Side-chain changes in a minibinder against a Caulobacterales protein

The target is a cytoplasmic protein from Caulobacterales, or possibly one domain of it.

Target sequence: MTTPAWTVRSLKTALGDGFSDAMTARVVEGADPILLVTMHDHGDLEIYVSVSDQQIAASTLLWPVDEQKDRHAFNEFLLKAQKLVPLSNFGISAVGDRDYYELFGELATTSSLDDILIELRALAENAIEAASDLRSSFTPAA

Starting binder: SDRYSPYLFVMRRLAKRFPGNDELREIYDEFAAPAKEDDPDDIDIMLDLLDEFFEVVEDEGYDYSSLHDFLRERLAAMRFQ

Predicted complex (target, then binder):
């Protein structure tokens, strides 16, 4: 049995049908619509979900790259350490004219709803921990 | 002090990966105490604990030597501020 491929609209409906206390979702319209998921159990953290023919991609923004004073070392640290953050990867995404660190994950378009929910919760939990533990790291000693 | 947060982050995450290995949690606790005090006289002890931690991880059969070497070099540099 194969799971039908998700769209942003079918995913919005599935999330609204049984999970609205924990998260809500709205479609952000455009040439390629995206789903904006708000994680109510995680400080209303926003996760951007896109669905293409190749994958479901979920991403949440962390903080601007320009806050990092030693960004070469910090970026190397992230690349070396990110496998320790289950179901999440660090990246950089442009928002307007600024780059932001992000956490993101990728799933097959036929993933079960349960797997998608696990991914969304993991991203939210990991983003809160990353912001708490890493945002002020790698500052030079005074 | 926030300057030890990357070390605590890595050690905590690795200890979670090997939840039956009590030694990792013990070394983490021994490292976290001087990290909280942020006394530069403790850097050599913290380096020894970091090395011990990654030796235990290596005994679990996983190679994190690149991450270990990176973290070790930066921790050692903190002696000189």
């Amino acid at each position: 049995m194969t799971t039908p491929a998700w769209t942003v609209r079918s995913l919005k409906t599935a999330l609204g049908d049984g999970f609205s206390d924990a998260m809500t979702a709205r479609v952000v319209e455009g040439a390629d619509p995206i789903l904006l998921v708000t994680m109510h159990d995680h400080g209303d953290l926003e996760i951007y979900v896109s669905v293409s023919d190749q994958q479901i991609a979920a991403s949440t923004l962390l903080w601007p790259v320009d806050e990092q004073k030693d960004r070469h070392a910090f970026n190397e640290f992230l690349l070396k350490a990110q496998k320790l953050v289950p179901l999440s990867n660090f990246g950089i995404s442009a928002v307007g004219d600024r780059d932001y660190y992000e956490l993101f994950g990728e799933l097959a378009t036929t993933s079960s709803l349960d797997d998608i929910l696990i991914e969304l919760r993991a991203l939210a939990e990991n983003a809160i921990e990353a912001a708490s533990d890493l945002r002020s790291s790698f500052t030079p000693a005074a | 002090s926030d300057r030890y947060s990357p070390y605590l982050f890595v050690m905590r995450r690795l200890a979670k990966r090997f939840p039956g290995n009590d030694e990792l949690r013990e070394i983490y606790d021994e490292f976290a105490a001087p990290a909280k005090e942020d006394d530069p006289d403790d850097i050599d002890i913290m380096l020894d604990l970091l090395d011990e931690f990654f030796e235990v991880v290596e005994d679990e059969g996983y190679d994190y030597s690149s991450l270990h070497d990176f973290l070790r070099e930066r921790l050692a540099a903190m002696r000189f501020q």

All structures and binding effects here are computed rather than measured, and they may be mistaken.

Problem. Is the S5T/L67H variant predicted to bind worse than the starting design, our first baseline?

Solution. Yes, far worse, so the baseline stays. Binder S5, in helix 1, only grazes target D133, while L67, in helix 4, rests against target F77, K80 and A81. Polar histidine may suit that largely nonpolar patch poorly, but the variant has no reliable pose, and neither change can be singled out.

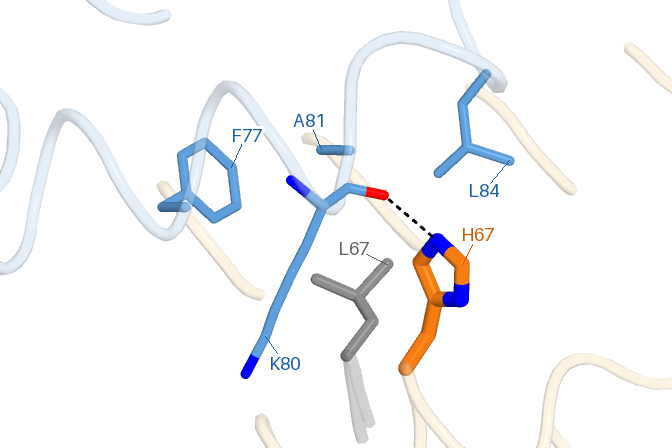
L67H near target F77, K80, A81 and L84, with the old side chain gray, the new one orange and target residues blue. Only one of the repeated predictions is pictured each time, with dashes for its possible hydrogen bonds; the text follows the consensus of the predictions, so the two can differ.

Problem. What is the expected effect of K36A on binding?

Solution. Essentially none, and it is not kept. Position 36, in binder helix 2, makes no lasting target contact as lysine or alanine. A new touch between binder Q81 and target A142 brings no evident benefit.

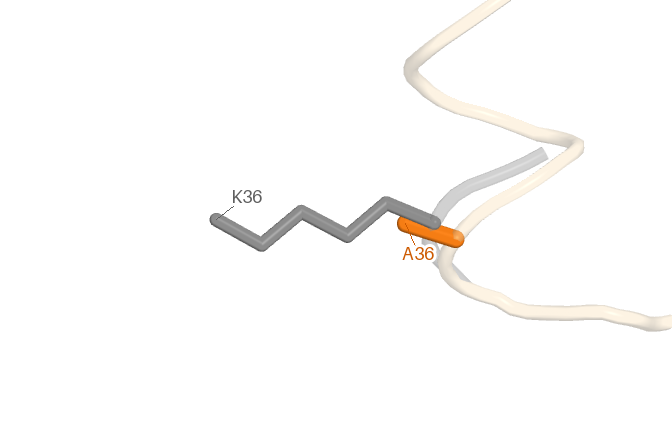
K36A, with no target residue near enough to draw.

Problem. For F9W/L67E, what is the direction of any predicted change in binding?

Solution. Steeply downward, and the pair is dropped. In binder helix 1, F9 lies against target V85, D133 and L134; tryptophan adds F77, A81 and E129. Glutamate at 67 forms a salt bridge with target K83 but leaves F77 and A81, and binder S66 loses its hydrogen bond to target K80. Placing a charge at a hydrophobic site is a plausible cost.

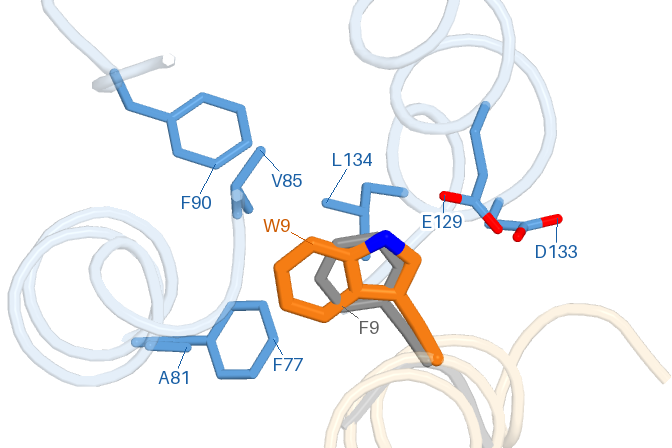
F9W among target F77, A81, V85, F90, E129, D133 and L134.

Problem. Which way does the computed affinity move with F70I?

Solution. Downward, so F70 stays. Its ring, in binder helix 4, spans target A73, E76, F77, K80 and F138. Isoleucine retains only E76 and F77, and neighboring contacts rearrange. A smaller, branched side chain apparently cannot cover this broad surface.

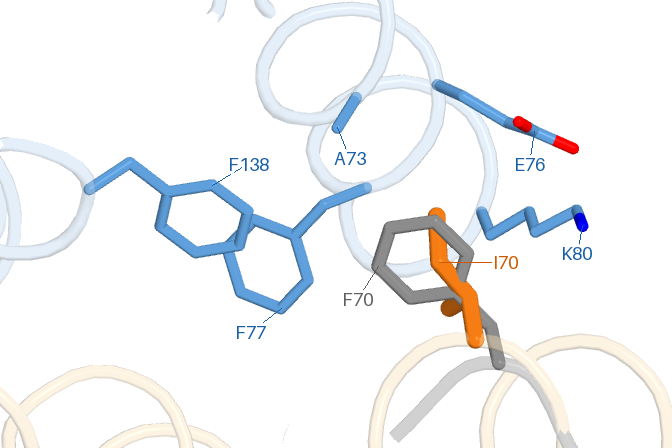
F70I beside target A73, E76, F77, K80 and F138.

Problem. Is F70L/R74F a predicted improvement over the baseline?

Solution. No, it is a setback and is discarded. Leucine at 70, like isoleucine, reaches only target E76 and F77. One turn along the binder helix, R74 pairs with target D70 and touches F138; phenylalanine gives up the salt bridge and lies against A73 and F138. That new ring seemingly fails to make up for the one removed.

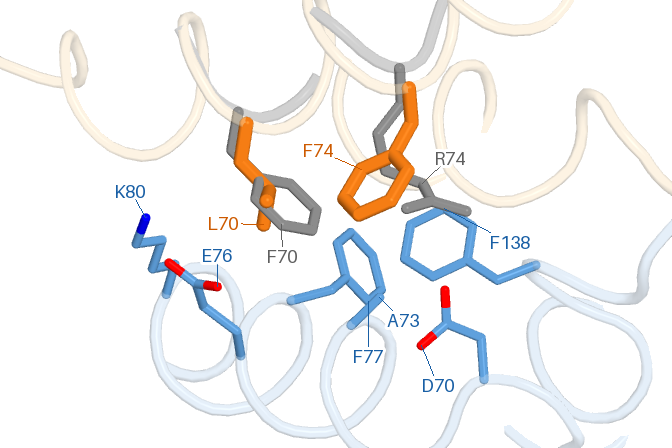
F70L/R74F with target D70, A73, E76, F77, K80 and F138.

Problem. Is the R74Y variant expected to bind worse?

Solution. No, about equally, and the baseline stands. Tyrosine trades the contacts with target D70 and F138 for packing on A73, while binder R13 gains a hydrogen bond to the backbone of target L84. The salt bridge therefore looks replaceable, which points toward position 70 as the trouble in the previous step.

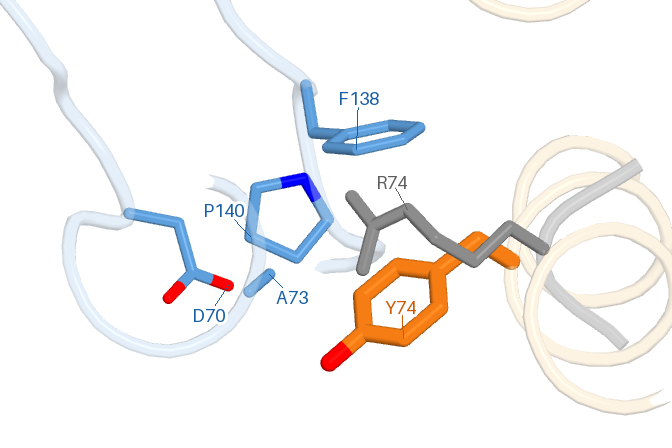
R74Y near target D70, A73, F138 and P140.

Problem. What effect should Y64M have on modelled binding?

Solution. It is expected to enhance binding, and it becomes the baseline. Position 64, in the binder loop before helix 4, packs against target L84 both before and after, so the contacts do not explain the gain. Flexible methionine may simply fit that leucine more comfortably than a rigid ring does.

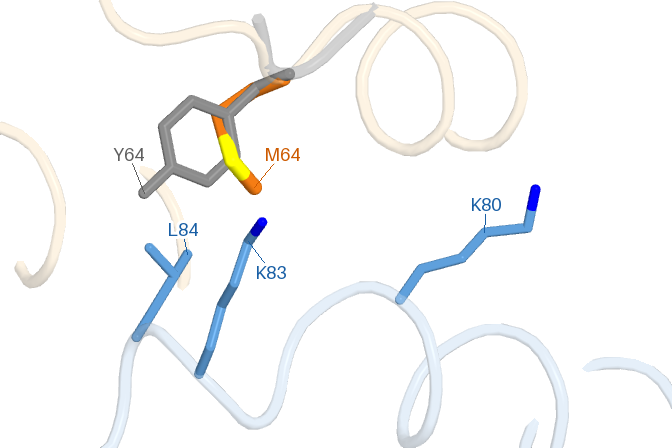
Y64M next to target K80, K83 and L84.

Problem. In which direction, if any, does L14P/S66D shift predicted binding?

Solution. Downward: binding deteriorates, and neither change is kept. Binder L14, in helix 1, touches target L84; proline loses that contact and tends to disrupt helices. At the start of helix 4, aspartate still touches target K80 but lacks the hydrogen bond that S66 makes. Either loss could outweigh the extra packing picked up by binder F9 and M64.

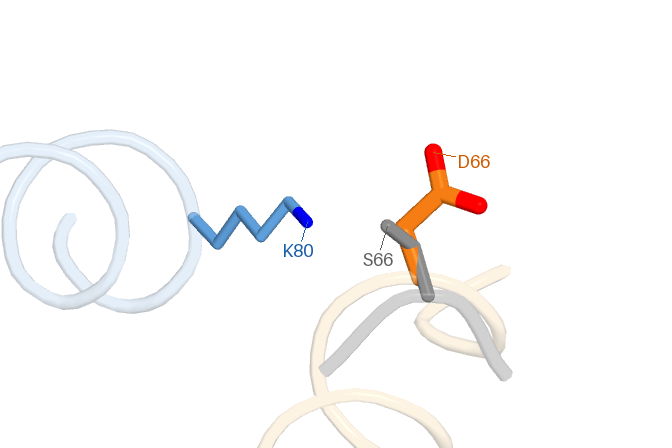
S66D beside target K80.

Problem. Where does the predicted affinity go with R13K/L67S?

Solution. It falls, and the baseline holds. Lysine at 13, in binder helix 1, preserves arginine's packing on target L84 and salt bridge with E129, but loses the hydrogen bond to N126. Serine at 67 exchanges leucine's packing for a hydrogen bond to the backbone of target K80. Lost hydrophobic coverage is a likely cost, though both changes may contribute.

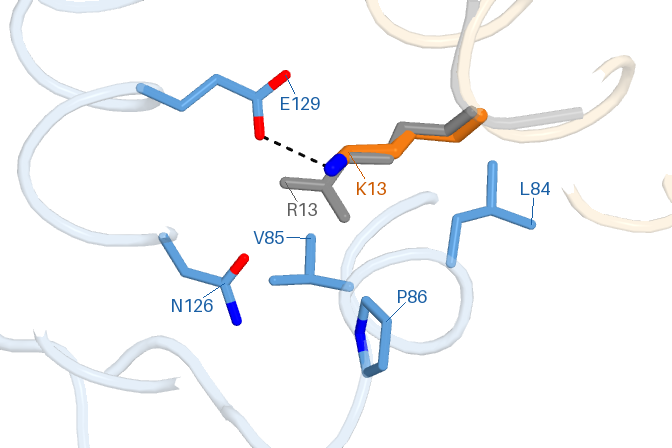
R13K with target L84, V85, P86, N126 and E129.

Problem. Does F9W alone improve on the baseline in the predictions?

Solution. No, it is on par and is not adopted. Tryptophan keeps the contacts with target V85, E129, D133 and L134 and adds F77. The site evidently has room for a larger ring, which suggests that L67E drove the earlier F9W/L67E loss.

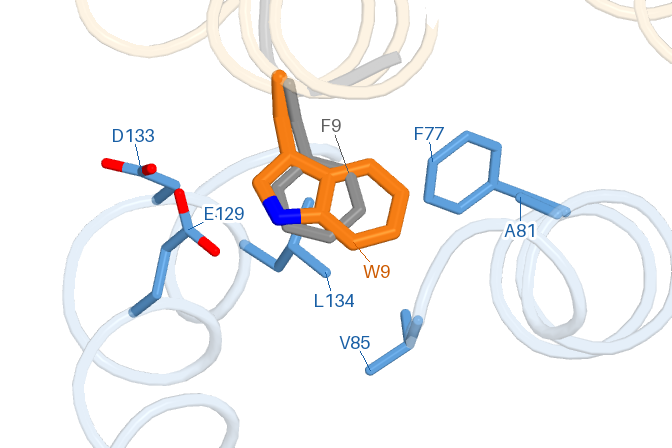
F9W among target F77, A81, V85, E129, D133 and L134.

Problem. Is L14F/F70Y modelled as a weaker binder than the baseline?

Solution. Yes, weaker, so it is set aside. Phenylalanine at 14 touches target L84 as leucine does. Tyrosine at 70 hydrogen-bonds to the backbone of target A73 but loses F138, and binder K16 gains a salt bridge with target E129. The hydroxyl may pull the ring from its best position, although crowding at 14 is also possible.

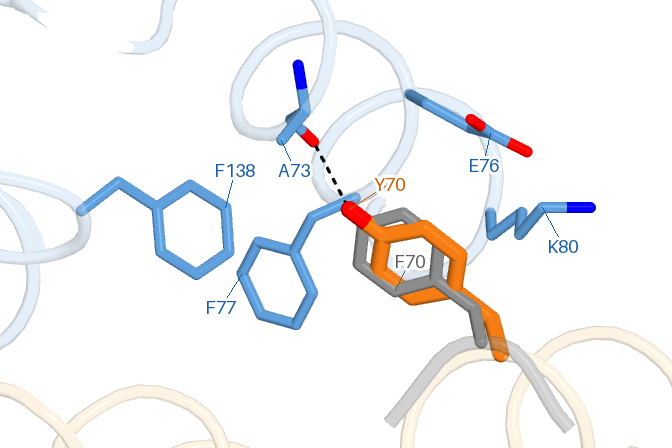
F70Y against target A73, E76, F77, K80 and F138.

Problem. In brief, what is F9W/R13Y expected to do to binding?

Solution. It is expected to strengthen binding, and both changes join M64 in the baseline. Tyrosine at 13 gives up the salt bridge with target E129, keeps L84 and the hydrogen bond to N126, and spreads onto V85 and P86. Binder W9 adds target F77 and F90 to phenylalanine's contacts, and M64 reaches target K83. Since F9W alone is neutral, the gain seems to need Y13, whose ring suits this nonpolar stretch. Whether it also needs W9 is untested.

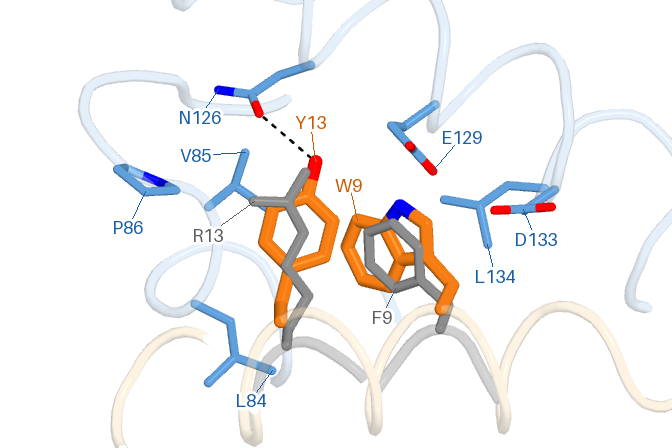
F9W/R13Y with target L84, V85, P86, N126, E129, D133 and L134.

Problem. Which way, if at all, does computed binding change with D63E/L71Q?

Solution. It shows no clear change, and the pair is not kept. Binder loop position 63 barely reaches target K83 with either acid. In helix 4, glutamine at 71 only brushes target F77, where leucine packs, and binder S66 loses its hydrogen bond to target K80. These interactions appear to be secondary.

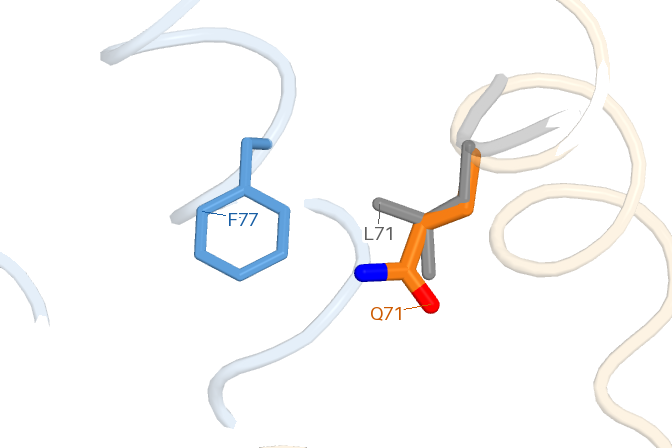
L71Q near target F77.

Problem. Which way does the modelled affinity move with S5W/Y13R?

Solution. Sharply downward, so the baseline is retained. Tryptophan at 5 stays against target D133 and adds a hydrogen bond to its backbone. Arginine at 13 regains the salt bridge with target E129 but loses V85, P86 and N126, while binder W9 loses target F90 and E129. This fits the inferred value of Y13, though the bulk of W5 may add to the damage.

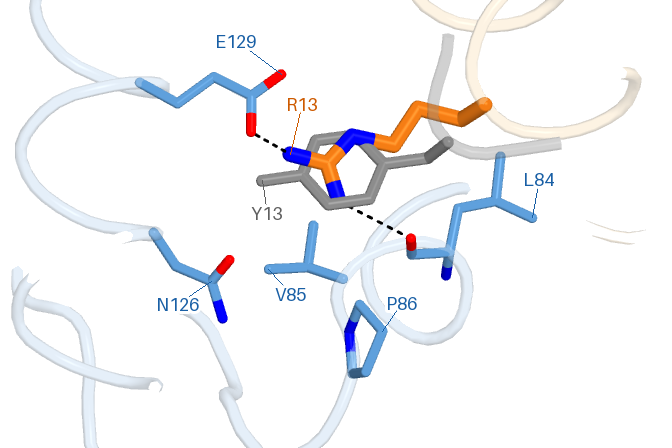
Y13R with target L84, V85, P86, N126 and E129.

Problem. Is R12W/F70D predicted to outdo the baseline?

Solution. No, it falls behind and is dropped. Binder R12, in helix 1, forms salt bridges with target E129 and D133, whereas tryptophan finds no stable contact. Aspartate at 70 pairs with target K80, but gives up the ring's packing and sits near the like charge of E76. Both changes look unfavorable, and their shares cannot be separated.

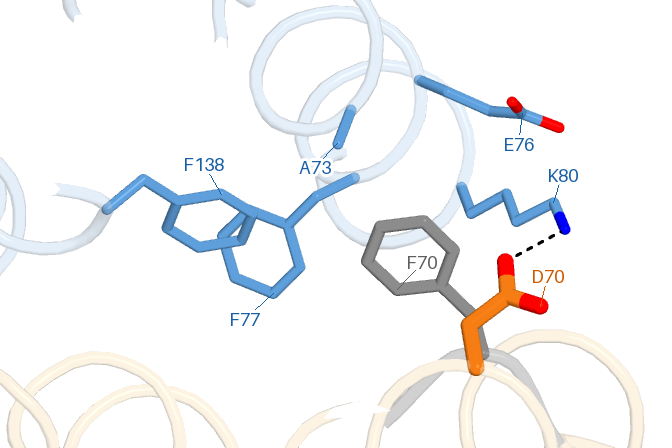
F70D near target A73, E76, F77, K80 and F138.

Problem. Is the L67Y/R74K variant predicted to bind worse?

Solution. Yes, much worse, and it is not kept. Tyrosine at 67 touches the same target F77, K80 and A81 as leucine, but binder M64, S66 and F70 lose contacts with target K83, K80 and A73, respectively. Lysine at 74 keeps target F138 and loses D70. Since R74Y sheds that salt bridge at no evident cost, the likelier cause is an oversized ring at 67 disturbing its neighbors.

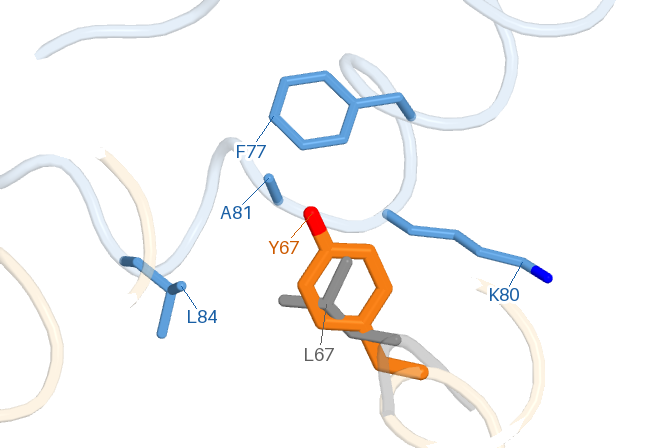
L67Y against target F77, K80, A81 and L84.

Problem. What is the expected effect of Y62L?

Solution. No appreciable effect on binding is expected, and Y62 stays. This binder loop residue touches target L84, while leucine makes no persistent contact. Binder V10, Y13, L14 and M64 also surround target L84, which may make the tyrosine dispensable.

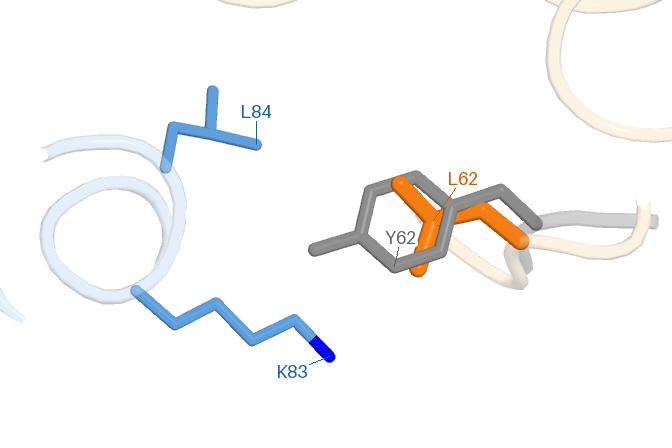
Y62L near target K83 and L84.

Problem. For L67A/R74L, in what direction does predicted binding change?

Solution. Downward, leaving the baseline in place. Alanine at 67 touches target K80 but falls short of F77 and A81. Leucine at 74 retains target F138 without the salt bridge to D70. The backbone of binder D63 gains a hydrogen bond to target K83, while S66 loses its own to K80. Given the tolerance for R74Y, underfilling the site at 67 is the more probable cause.

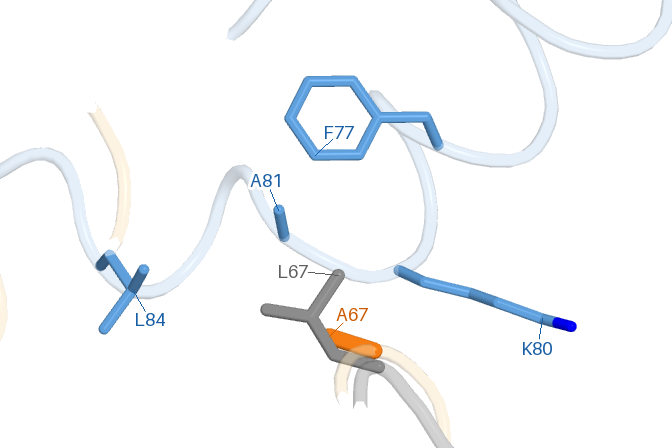
L67A beside target F77, K80, A81 and L84.

Problem. Which direction does the computed affinity take with W9R?

Solution. Far downward, and W9 stays. Tryptophan sits among target F77, V85, F90, E129, D133 and L134. Arginine leaves this site to touch S136 and S137 and hydrogen-bond to the backbone of S132. The binder's pose shifts, and its P6 loses target F77. Despite the nearby acids, this site appears to need a large hydrophobic group.

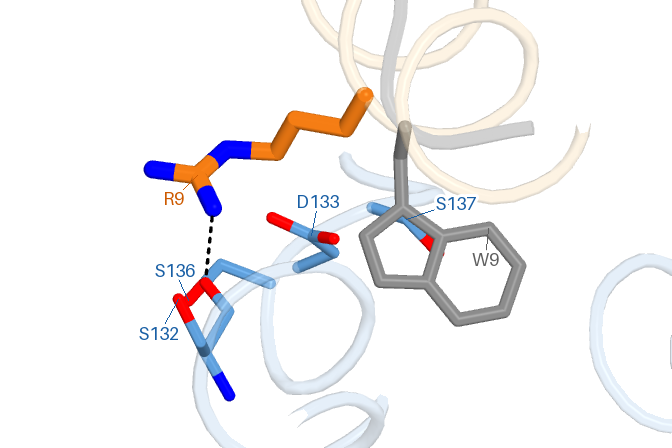
W9R with target S132, D133, S136 and S137, the old binder superimposed on the new pose.

The best design overall carries F9W/R13Y/Y64M. It is predicted to bind far better than the starting design, and its interface is modelled with confidence.

Final binder: SDRYSPYLWVMRYLAKRFPGNDELREIYDEFAAPAKEDDPDDIDIMLDLLDEFFEVVEDEGYDMSSLHDFLRERLAAMRFQ

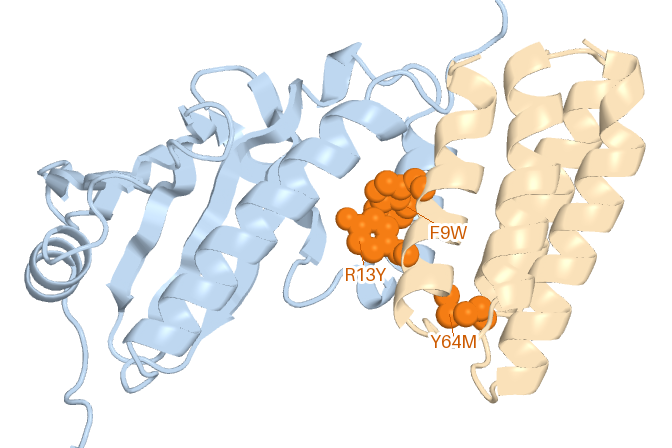
The whole final complex, with the target pale blue, the binder pale orange and the side chains that differ from the start as orange spheres.

The predictions favor a binder that covers the target's hydrophobic surface around F77, L84, V85, L134 and F138. In binder helix 1, they favor a large aromatic at 9, either phenylalanine or tryptophan, and tyrosine at 13, which combines packing with a hydrogen bond to target N126. Binder P6, V10 and L14 supply the surrounding packing, and R12 complements target E129 and D133, although none is tested alone.

In the binder's loop and helix 4, the predictions favor methionine at 64 against target L84, leucine at 67 and phenylalanine at 70. Every variant that replaces L67 or F70 is predicted to bind worse, though only F70I is tested without a partner change. Binder positions 36, 62, 63, 71 and 74 tolerate at least one substitute each.

The predictions argue against arginine at binder position 9, against smaller or more polar side chains at 67 and 70, and against a bulky ring at 67. On this target, a new salt bridge or hydrogen bond does not appear to repay the loss of well-fitted packing at those positions.